The target is a polyhydroxyalkanoic acid system protein from Bacteriovoracales, or possibly one domain of it.

Target sequence: MDLKVNYKVANNKSEAYQLALKEITPEYVAKFNIPCEISNDESRGIIEATGKGFTLSIQFTDHDAQVSLKLSLMLKPFKGKVLEKIQGKLERTV

Starting binder, an 86-residue helical miniprotein: QKPFEKLMELMMRRFEKIIKKSKAEEEYVKFFKKQHKKYFPEFAKELLEEVEGVENEEEAEEVLEANLDEFDASMEAILNFLADKN

Structure prediction before any mutation:
């Protein structure tokens, strides 16, 4: 687990998951030209993005969003700044 | 002139081209130039080992180019993500 983001608006994992889905749309993701697959598991409250050299997983609990980011060796220098951006976006959303 | 040194130079040229095109903050550029010594050598070594397994020289170059293109695509995507205000 790389980040833990406390909720400001959501009261449980279902609400946080739905708020995040409204922000992380196919159109939002498309603007970055990321060759990845996104899978959503509403029952477990998980959003995952998997591509060449990275795996991003967001687990929503009833209290917080827990982020895990795995990057390949060549992309690891970006990890800190990518996490900062993800944290900022989640703080504005959930 | 070893293949490893040539590959490292090629990777640095591709990296610099991507950074110059990006809207990434100058702070990121400086940070990456300092950190590449840690990360590029291991990637280059792994890539050369994969290419050495390909006897046909034209196929070996295709494998090399495909891997570098995938690295470039991932790099561009991360930089686009970091430059986006949303």
């Amino acid at each position: 687990m790389d980040l833990k983001v406390n909720y400001k608006v959501a009261n449980n994992k279902s609400e946080a998951y739905q708020l995040a889905l409204k922000e992380i749309t196919p159109e939002y993701v498309a603007k970055f030209n990321i060759p990845c697959e996104i899978s959503n598991d509403e029952s477990r409250g998980i959003i995952e993005a998997t591509g060449k050299g990275f795996t991003l997983s967001i687990q929503f609990t009833d209290h917080d969003a827990q982020v895990s980011l795995k990057l390949s060796l060549m992309l690891k220098p970006f990890k800190g700044k990518v996490l900062e951006k993800i944290q900022g976006k989640l703080e504005r959303t959930v | 002139q070893k293949p490893f040194e040539k590959l490292m130079e090629l990777m640095m040229r591709r990296f610099e081209k991507i950074i110059k095109k990006s809207k990434a903050e100058e702070e990121y550029v400086k940070f990456f130039k300092k950190q590449h010594k840690k990360y590029f050598p291991e990637f280059a070594k792994e890539l050369l080992e994969e290419v050495e397994g390909v006897e046909n020289e034209e196929e070996a170059e295709e494998v090399l180019e495909a891997n570098l293109d995938e690295f470039d695509a991932s790099m561009e995507a991360i930089l686009n993500f970091l430059a986006d205000k949303n």

The site includes a largely hydrophobic stretch of the target, with Leu73, Met74, Leu75, Pro77, Phe78 and Val82, and a neighbouring patch with Tyr28, Phe32 and Ile34. Target Lys31, Lys52, Lys81 and Lys85 add positive charge. All structures and outcomes here are computed predictions, untested by experiment. Each design edits the current lead, meaning the best binder so far, and is compared with it.

Q: Where does Phe43→Val/Phe81→Val belong: stronger binder, weaker binder, or no change?

A: Weaker binder, by prediction. Binder Phe43 rests against target Met74, and binder Phe81 against target Phe32, Val82, Lys85 and Ile86. With the valines, no reliable bound arrangement emerges. Valine is hydrophobic too, but may lack the reach of a ring.

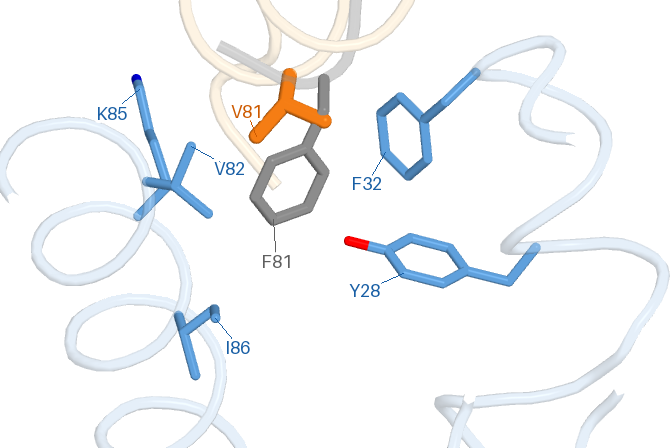
Phe81→Val near target Phe32, Val82 and Lys85, with the old side chain gray, the new one orange and target residues blue. Dashes in these pictures mark polar contacts in a single prediction; the text follows the consensus of the predictions, so the two can differ.

Q: How would binding shift if the binder took on Tyr28→Asp/Glu70→Asp?

A: It is predicted to strengthen. Binder Tyr28 only leans on target Lys81, whereas Asp28 forms a salt bridge with it. Binder Asp70 keeps the contact with target Lys52 and adds another salt bridge, suggesting that the shorter acid places its charge better. Either edit may be responsible, and both pass into the current lead.

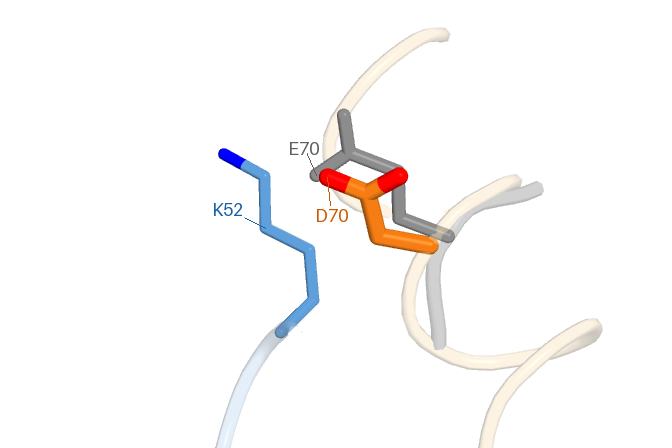
Glu70→Asp beside target Lys52.

Q: How would you characterise the impact of Phe81→Tyr/Asn86→His on the bound state?

A: The modelled bound state is destabilised. Binder Tyr81 still meets target Phe32 and Lys85 but loses Ile86, perhaps because its hydroxyl suits that nonpolar neighbour poorly. Binder His86 gives up the backbone hydrogen bond that Asn86 makes to target Tyr28.

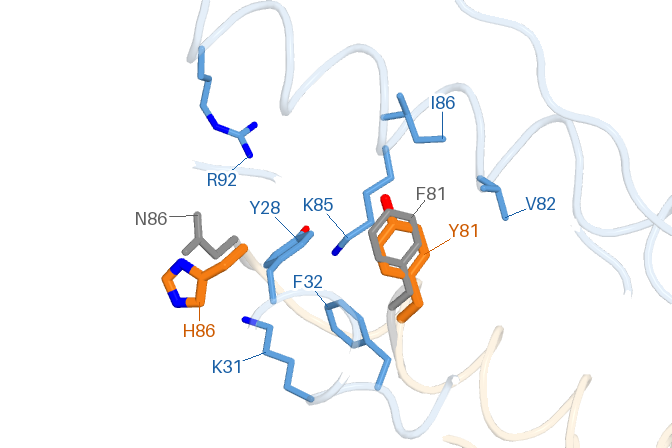
Phe81→Tyr/Asn86→His near target Tyr28, Phe32, Lys85 and Ile86.

Q: Does the His36→Phe/Phe43→Lys variant hold on to the target more tightly?

A: Seemingly not; its predicted grip loosens. Binder His36 touches target Pro77 and Phe78, and phenylalanine keeps only the latter. Binder Phe43 covers target Leu73 and Met74, while lysine merely grazes Met74. A charged chain is probably a poor substitute for a ring on this greasy patch.

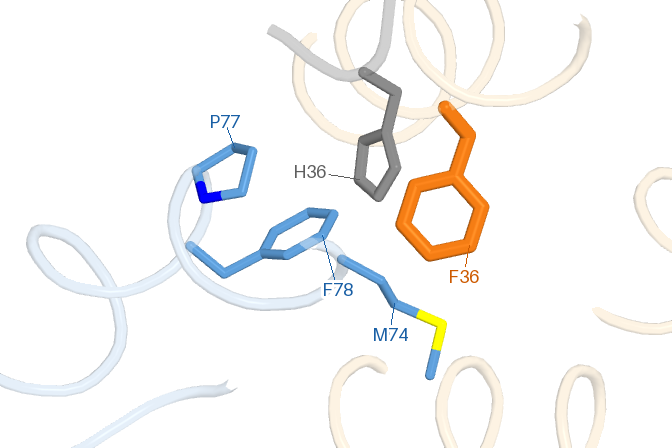
His36→Phe with target Met74, Pro77 and Phe78.

Q: Is this binder improved by Gln35→Ile/Phe81→Val/Lys85→Gly?

A: It appears not; predicted binding worsens sharply, with no dependable complex. In the current lead, binder Gln35 meets target Pro77, binder Phe81 meets target Phe32, Lys85 and Ile86, and the binder's own Lys85 hardly engages. Valine at 81 again accompanies a loss, which suggests the ring matters, though this edit is not isolated.

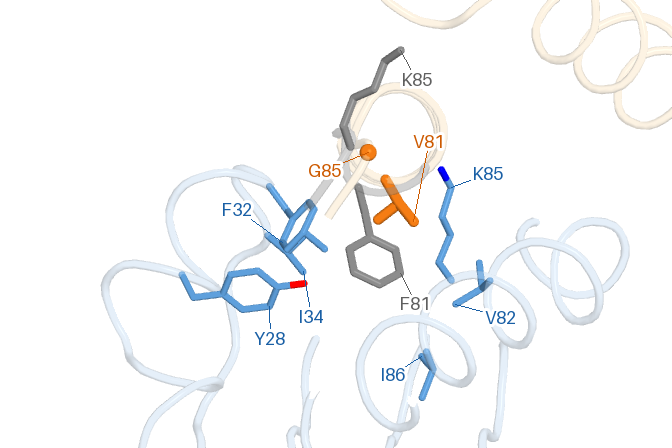
Phe81→Val/Lys85→Gly near target Phe32, Val82 and Ile86.

Q: Is binding lost with Phe32→Arg/Leu82→Asp?

A: Yes, predicted binding declines steeply, and the binder cannot be placed with confidence. Binder Phe32 lies against target Phe78 and Lys81, and binder Leu82 against target Lys81 and Val82. Both edits put charge where hydrophobic side chains fit, and shielding charge from water is likely to be costly.

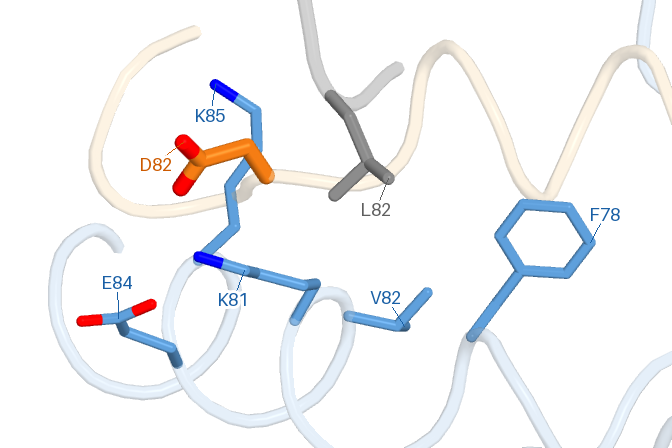
Leu82→Asp, overlaid on the earlier design's pose, near target Phe78, Lys81 and Val82.

Q: Which bin fits Phe32→His/Asp84→His: stronger binder, weaker binder, or no change?

A: A much weaker binder is predicted. Binder His32 keeps target Phe78 but lets go of Lys81. Binder His84 retains the contact with target Phe32 and the backbone hydrogen bond to target Lys85, but loses the salt bridge to target Lys31. Mostly neutral, histidine probably cannot stand in for the acid.

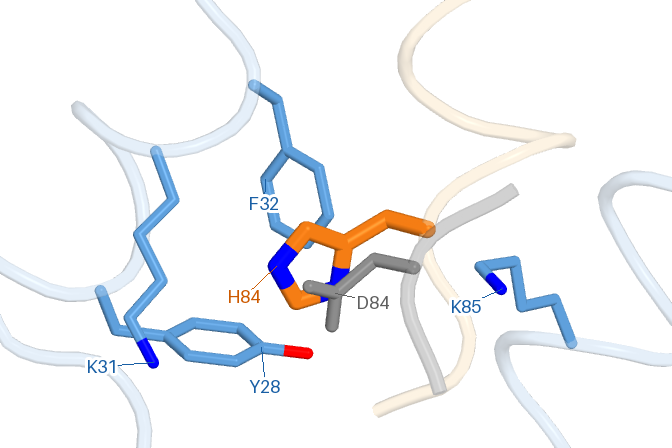
Asp84→His with target Lys31, Phe32 and Lys85.

Q: What would happen to binding if the binder took on Gln35→Leu/Asp84→Asn?

A: It is expected to weaken greatly, and no trustworthy complex remains to inspect. Asparagine has nearly the shape of binder Asp84 but lacks the charge that pairs with target Lys31. That is a plausible cause, although replacing binder Gln35 beside target Pro77 may also contribute.

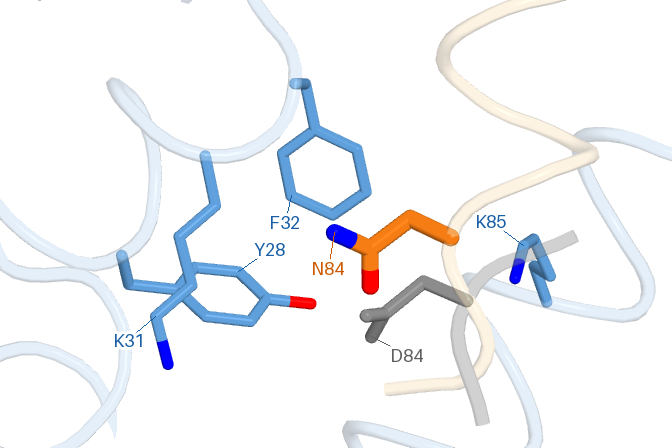
Asp84→Asn with target Lys31, Phe32 and Lys85.

Q: What does Ala77→His/Leu82→Gln do to the bound state?

A: The computed bound state is severely destabilised, leaving the binder's position uncertain. Small binder Ala77 fits against target Ile34, where histidine may be too bulky. Glutamine brings a polar amide to the spot where binder Leu82 meets target Lys81 and Val82.

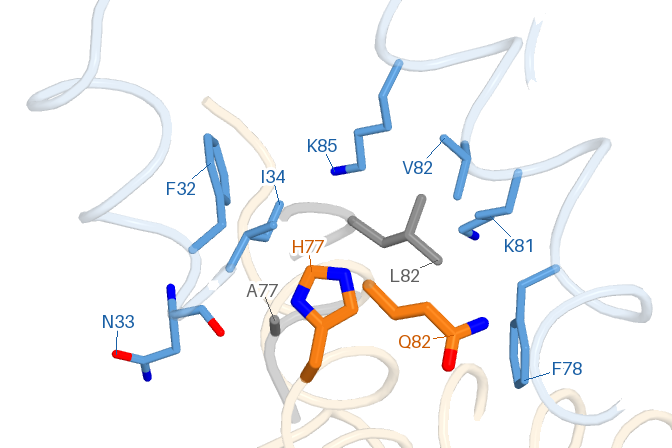
Ala77→His/Leu82→Gln near target Ile34, Lys81 and Val82.

Q: Does the Ser74→Glu/Ile78→Phe/Asp84→Trp variant grip the target more tightly?

A: Seemingly not; its modelled grip loosens. Binder Ile78 touches target Leu75 and Phe78, and the new ring also reaches Phe54, Leu71 and Val82. However, binder Ser74's hydrogen bond to the backbone of target Lys52 disappears, as does binder Asp84's salt bridge to target Lys31. These polar losses may outweigh the extra packing.

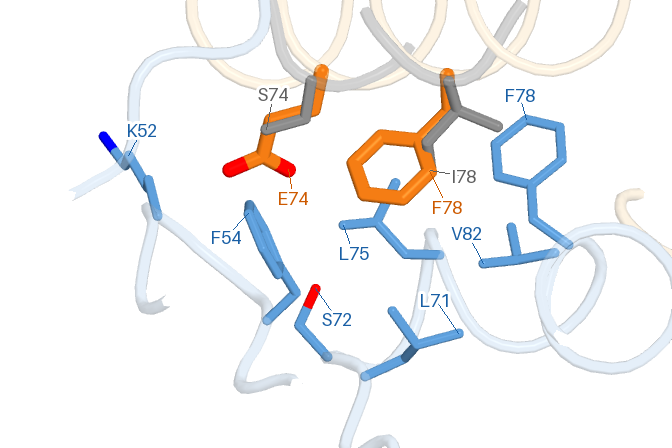
Ser74→Glu/Ile78→Phe near target Lys52, Phe54, Leu71 and Leu75.

Q: Is the binder improved by Gln1→Ser/Ile78→Phe?

A: It appears so; predicted binding strengthens. Binder Phe78 again extends beyond target Leu75 and Phe78 to Phe54, Leu71 and Val82, this time with binder Ser74 and Asp84 intact. Binder position 1 makes no lasting contact before or after, so better filling of this hydrophobic pocket is the likely cause. Both edits join the current lead.

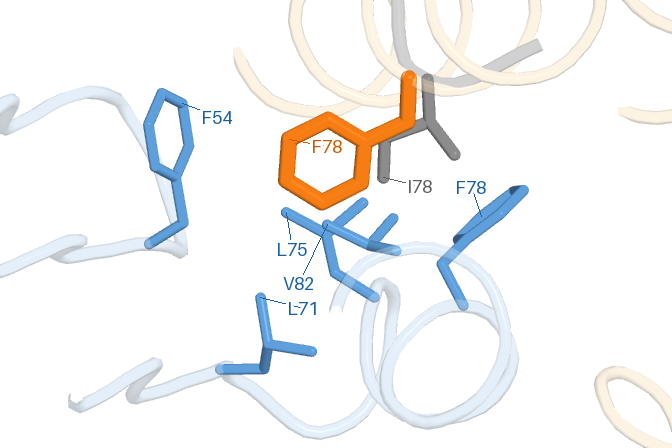
Ile78→Phe among target Phe54, Leu71, Leu75, Phe78 and Val82.

Q: Is binding lost with Gln35→Asn/Ala77→Glu/Asn80→Gln?

A: Yes, computed binding falls heavily, with no convincing bound arrangement. Binder Gln35, Ala77 and Asn80 touch target Pro77, Ile34 and Phe32, respectively. The amide swaps are chemically mild, so suspicion falls on the larger, charged glutamate beside target Ile34.

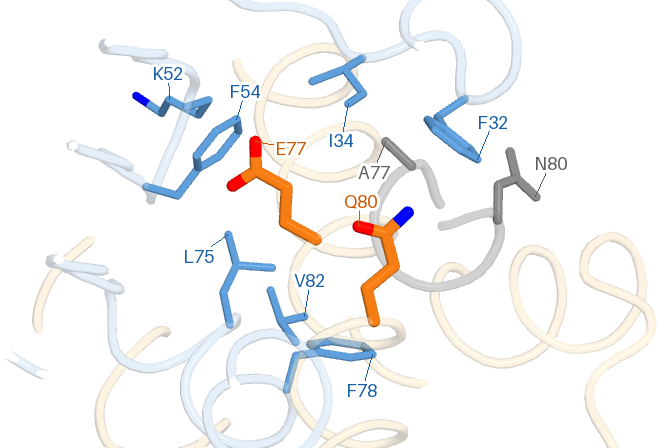
Ala77→Glu/Asn80→Gln, overlaid on the earlier design's pose, near target Phe32 and Ile34.

Q: How would you sort Phe40→Gln/Glu46→Asp: stronger binder, weaker binder, or no change?

A: Weaker binder, as modelled. Binder Glu46 reaches target Leu73, and the shorter aspartate does not. Binder position 40 only brushes target Met74 either way, but nearby binder His36 loses target Pro77 and a hydrogen bond to the Met74 backbone. Part of the cost may therefore be indirect.

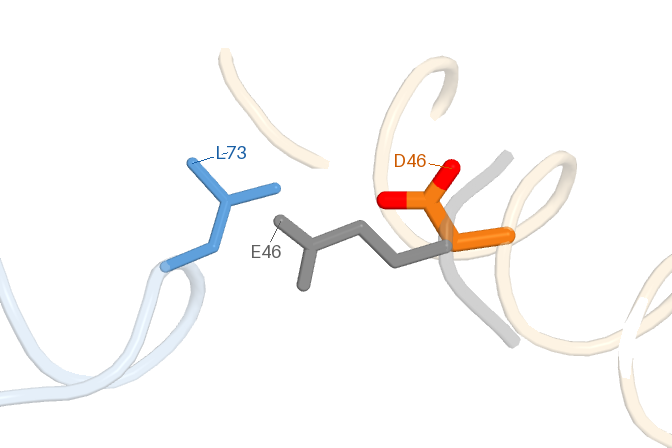
Glu46→Asp beside target Leu73.

Q: How would binding shift with Phe43→Met/Asp70→Leu/Phe78→Ser?

A: It is predicted to weaken drastically, and no credible complex is found. Small, polar serine probably leaves empty the pocket that binder Phe78 fills. The design also removes the ring over target Leu73 and Met74 and the acid beside target Lys52, so the blame cannot be apportioned.

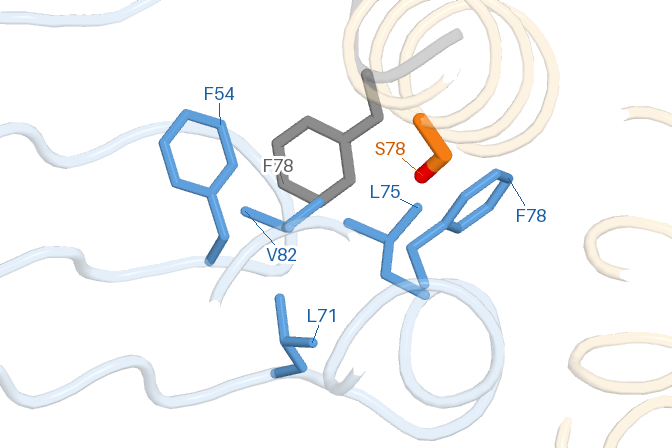
Phe78→Ser, overlaid on the earlier design's pose, among target Phe54, Leu71, Leu75, Phe78 and Val82.

Q: How would you describe the effect of Phe78→Tyr/Asp84→Tyr on the bound state?

A: The predicted bound state is strongly destabilised, and its geometry is unreliable. Binder Tyr78 would bring a hydroxyl into the nonpolar pocket by target Phe54 and Leu71, perhaps without a hydrogen-bond partner. Binder Tyr84 lacks the charge to pair with target Lys31.

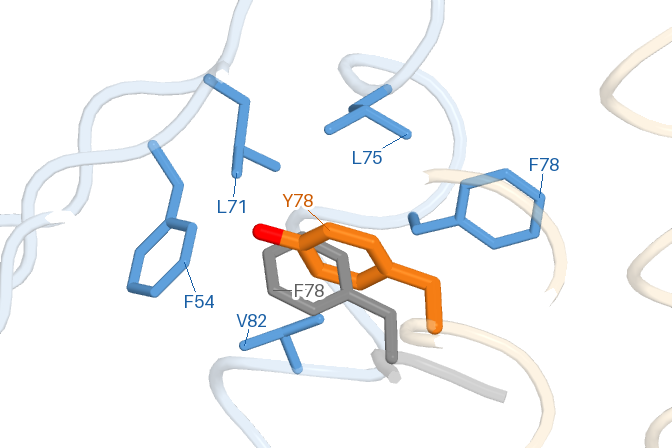
Phe78→Tyr among target Phe54, Leu71, Leu75, Phe78 and Val82.

Q: Does the Tyr39→Lys/Met75→Gln variant hold the target more firmly?

A: Seemingly not; its computed grip is far looser, with no well-defined placement. Binder Tyr39 spans target Leu73, Lys76 and Pro77, while binder Met75 touches target Met74 and Phe78. Lysine removes a broad ring and may repel target Lys76, but this design alone cannot separate the two edits.

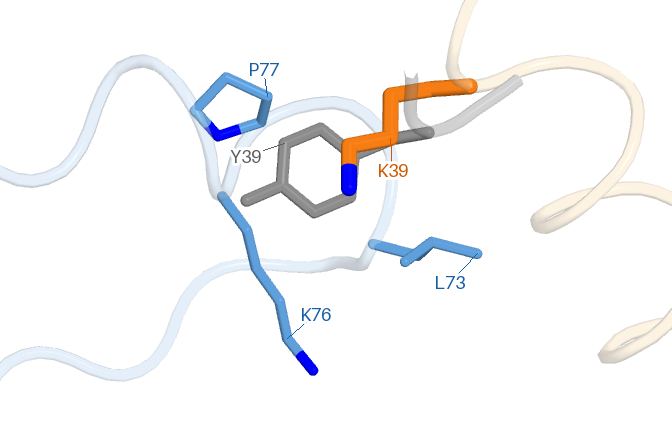
Tyr39→Lys with target Leu73, Lys76 and Pro77.

Q: Does Phe31→Leu/Glu46→Asp/Leu82→Phe improve this binder?

A: It appears not; modelled binding is far worse. Binder Leu31 loses target Lys81, binder Asp46 scarcely reaches target Leu73, and binder His36 loses its contacts with target Met74, Pro77 and Phe78. Binder Phe82 keeps leucine's partners and adds target Phe78, yet its bulk may disturb the fit nearby.

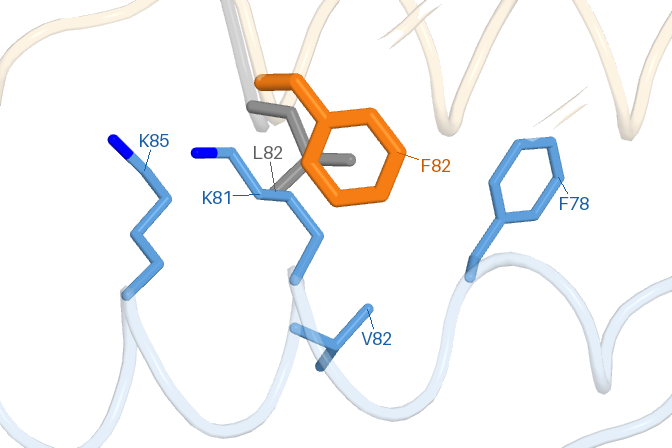
Leu82→Phe with target Phe78, Lys81 and Val82.

Q: Is binding lost with Phe31→Tyr/Phe32→Leu/Met75→Gln?

A: No, a gain is predicted. Binder Gln75 stays against target Phe78 and trades packing on target Met74 for a hydrogen bond to its backbone. Binder Tyr31 still meets target Lys81, while binder Leu32 keeps target Phe78 and releases Pro77 and Lys81. Salt bridges appear from binder Glu27 to target Lys81 and from binder Asp70 to target Lys52.

These polar contacts may explain the gain, and all three edits enter the current lead. Since Gln75 is tolerated here, Tyr39→Lys looks the likelier culprit in their earlier pairing.

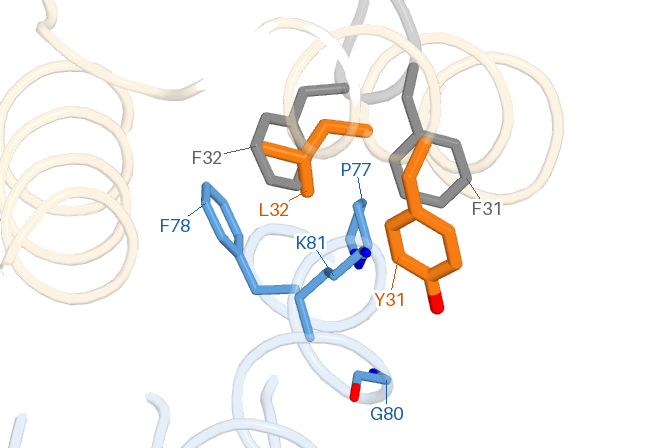
Phe31→Tyr/Phe32→Leu near target Pro77, Phe78 and Lys81.

Q: Where does Phe40→Ile/Leu64→Val/Asn80→Ala belong: stronger binder, weaker binder, or no change?

A: Stronger binder, by prediction, and it becomes the current lead. Before and after, binder positions 40 and 64 have no stable target contact, and position 80 only skims target Phe32. Elsewhere, binder His36 gains target Phe78 and binder Asp70 gains target Met74, while binder Ala77 loses target Ile34 and binder Asp28 nears the like-charged target Glu84. The contacts do not clearly explain the result.

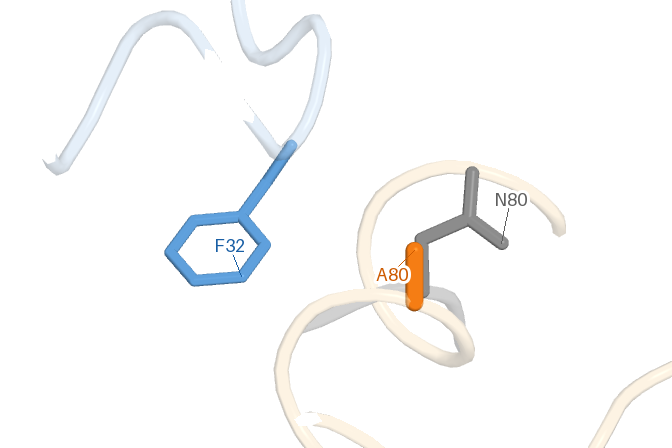
Asn80→Ala beside target Phe32.

That design is the best overall, and is predicted to bind far better than the starting binder.

Final sequence: SKPFEKLMELMMRRFEKIIKKSKAEEEDVKYLKKQHKKYIPEFAKELLEEVEGVENEEEAEEVVEANLDDFDASQEAFLAFLADKN

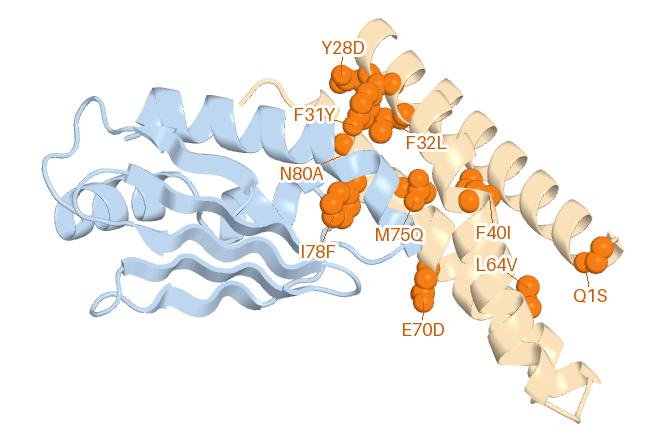
The final complex, with the target pale blue, the binder pale orange and side chains that differ from the start as orange spheres.

Because the edits come in groups, the lessons for single positions are inferences. The predictions favor a hydrophobic centre on the binder's third helix: Phe78 in the pocket of target Phe54, Leu75, Phe78 and Val82, binder Phe81 against target Phe32, and binder Leu82 against target Val82. On the second helix, they favor aromatic binder Tyr39 and Phe43 over the target stretch from Leu73 to Pro77, with a nonpolar side chain at binder position 32 facing target Phe78.

Around that centre, they favor aspartates at binder positions 28, 70 and 84, paired with target Lys81, Lys52 and Lys31. They also favor keeping binder Gln35, His36, Glu46 and a ring at 31, with small side chains at 74 and 77, while binder Gln75 can bond to the target backbone. They weigh against shrinking the central rings, adding hydroxyls at binder positions 78 or 81, placing charge on the hydrophobic patches, making position 82 polar or bulkier, and giving up the acid at 84.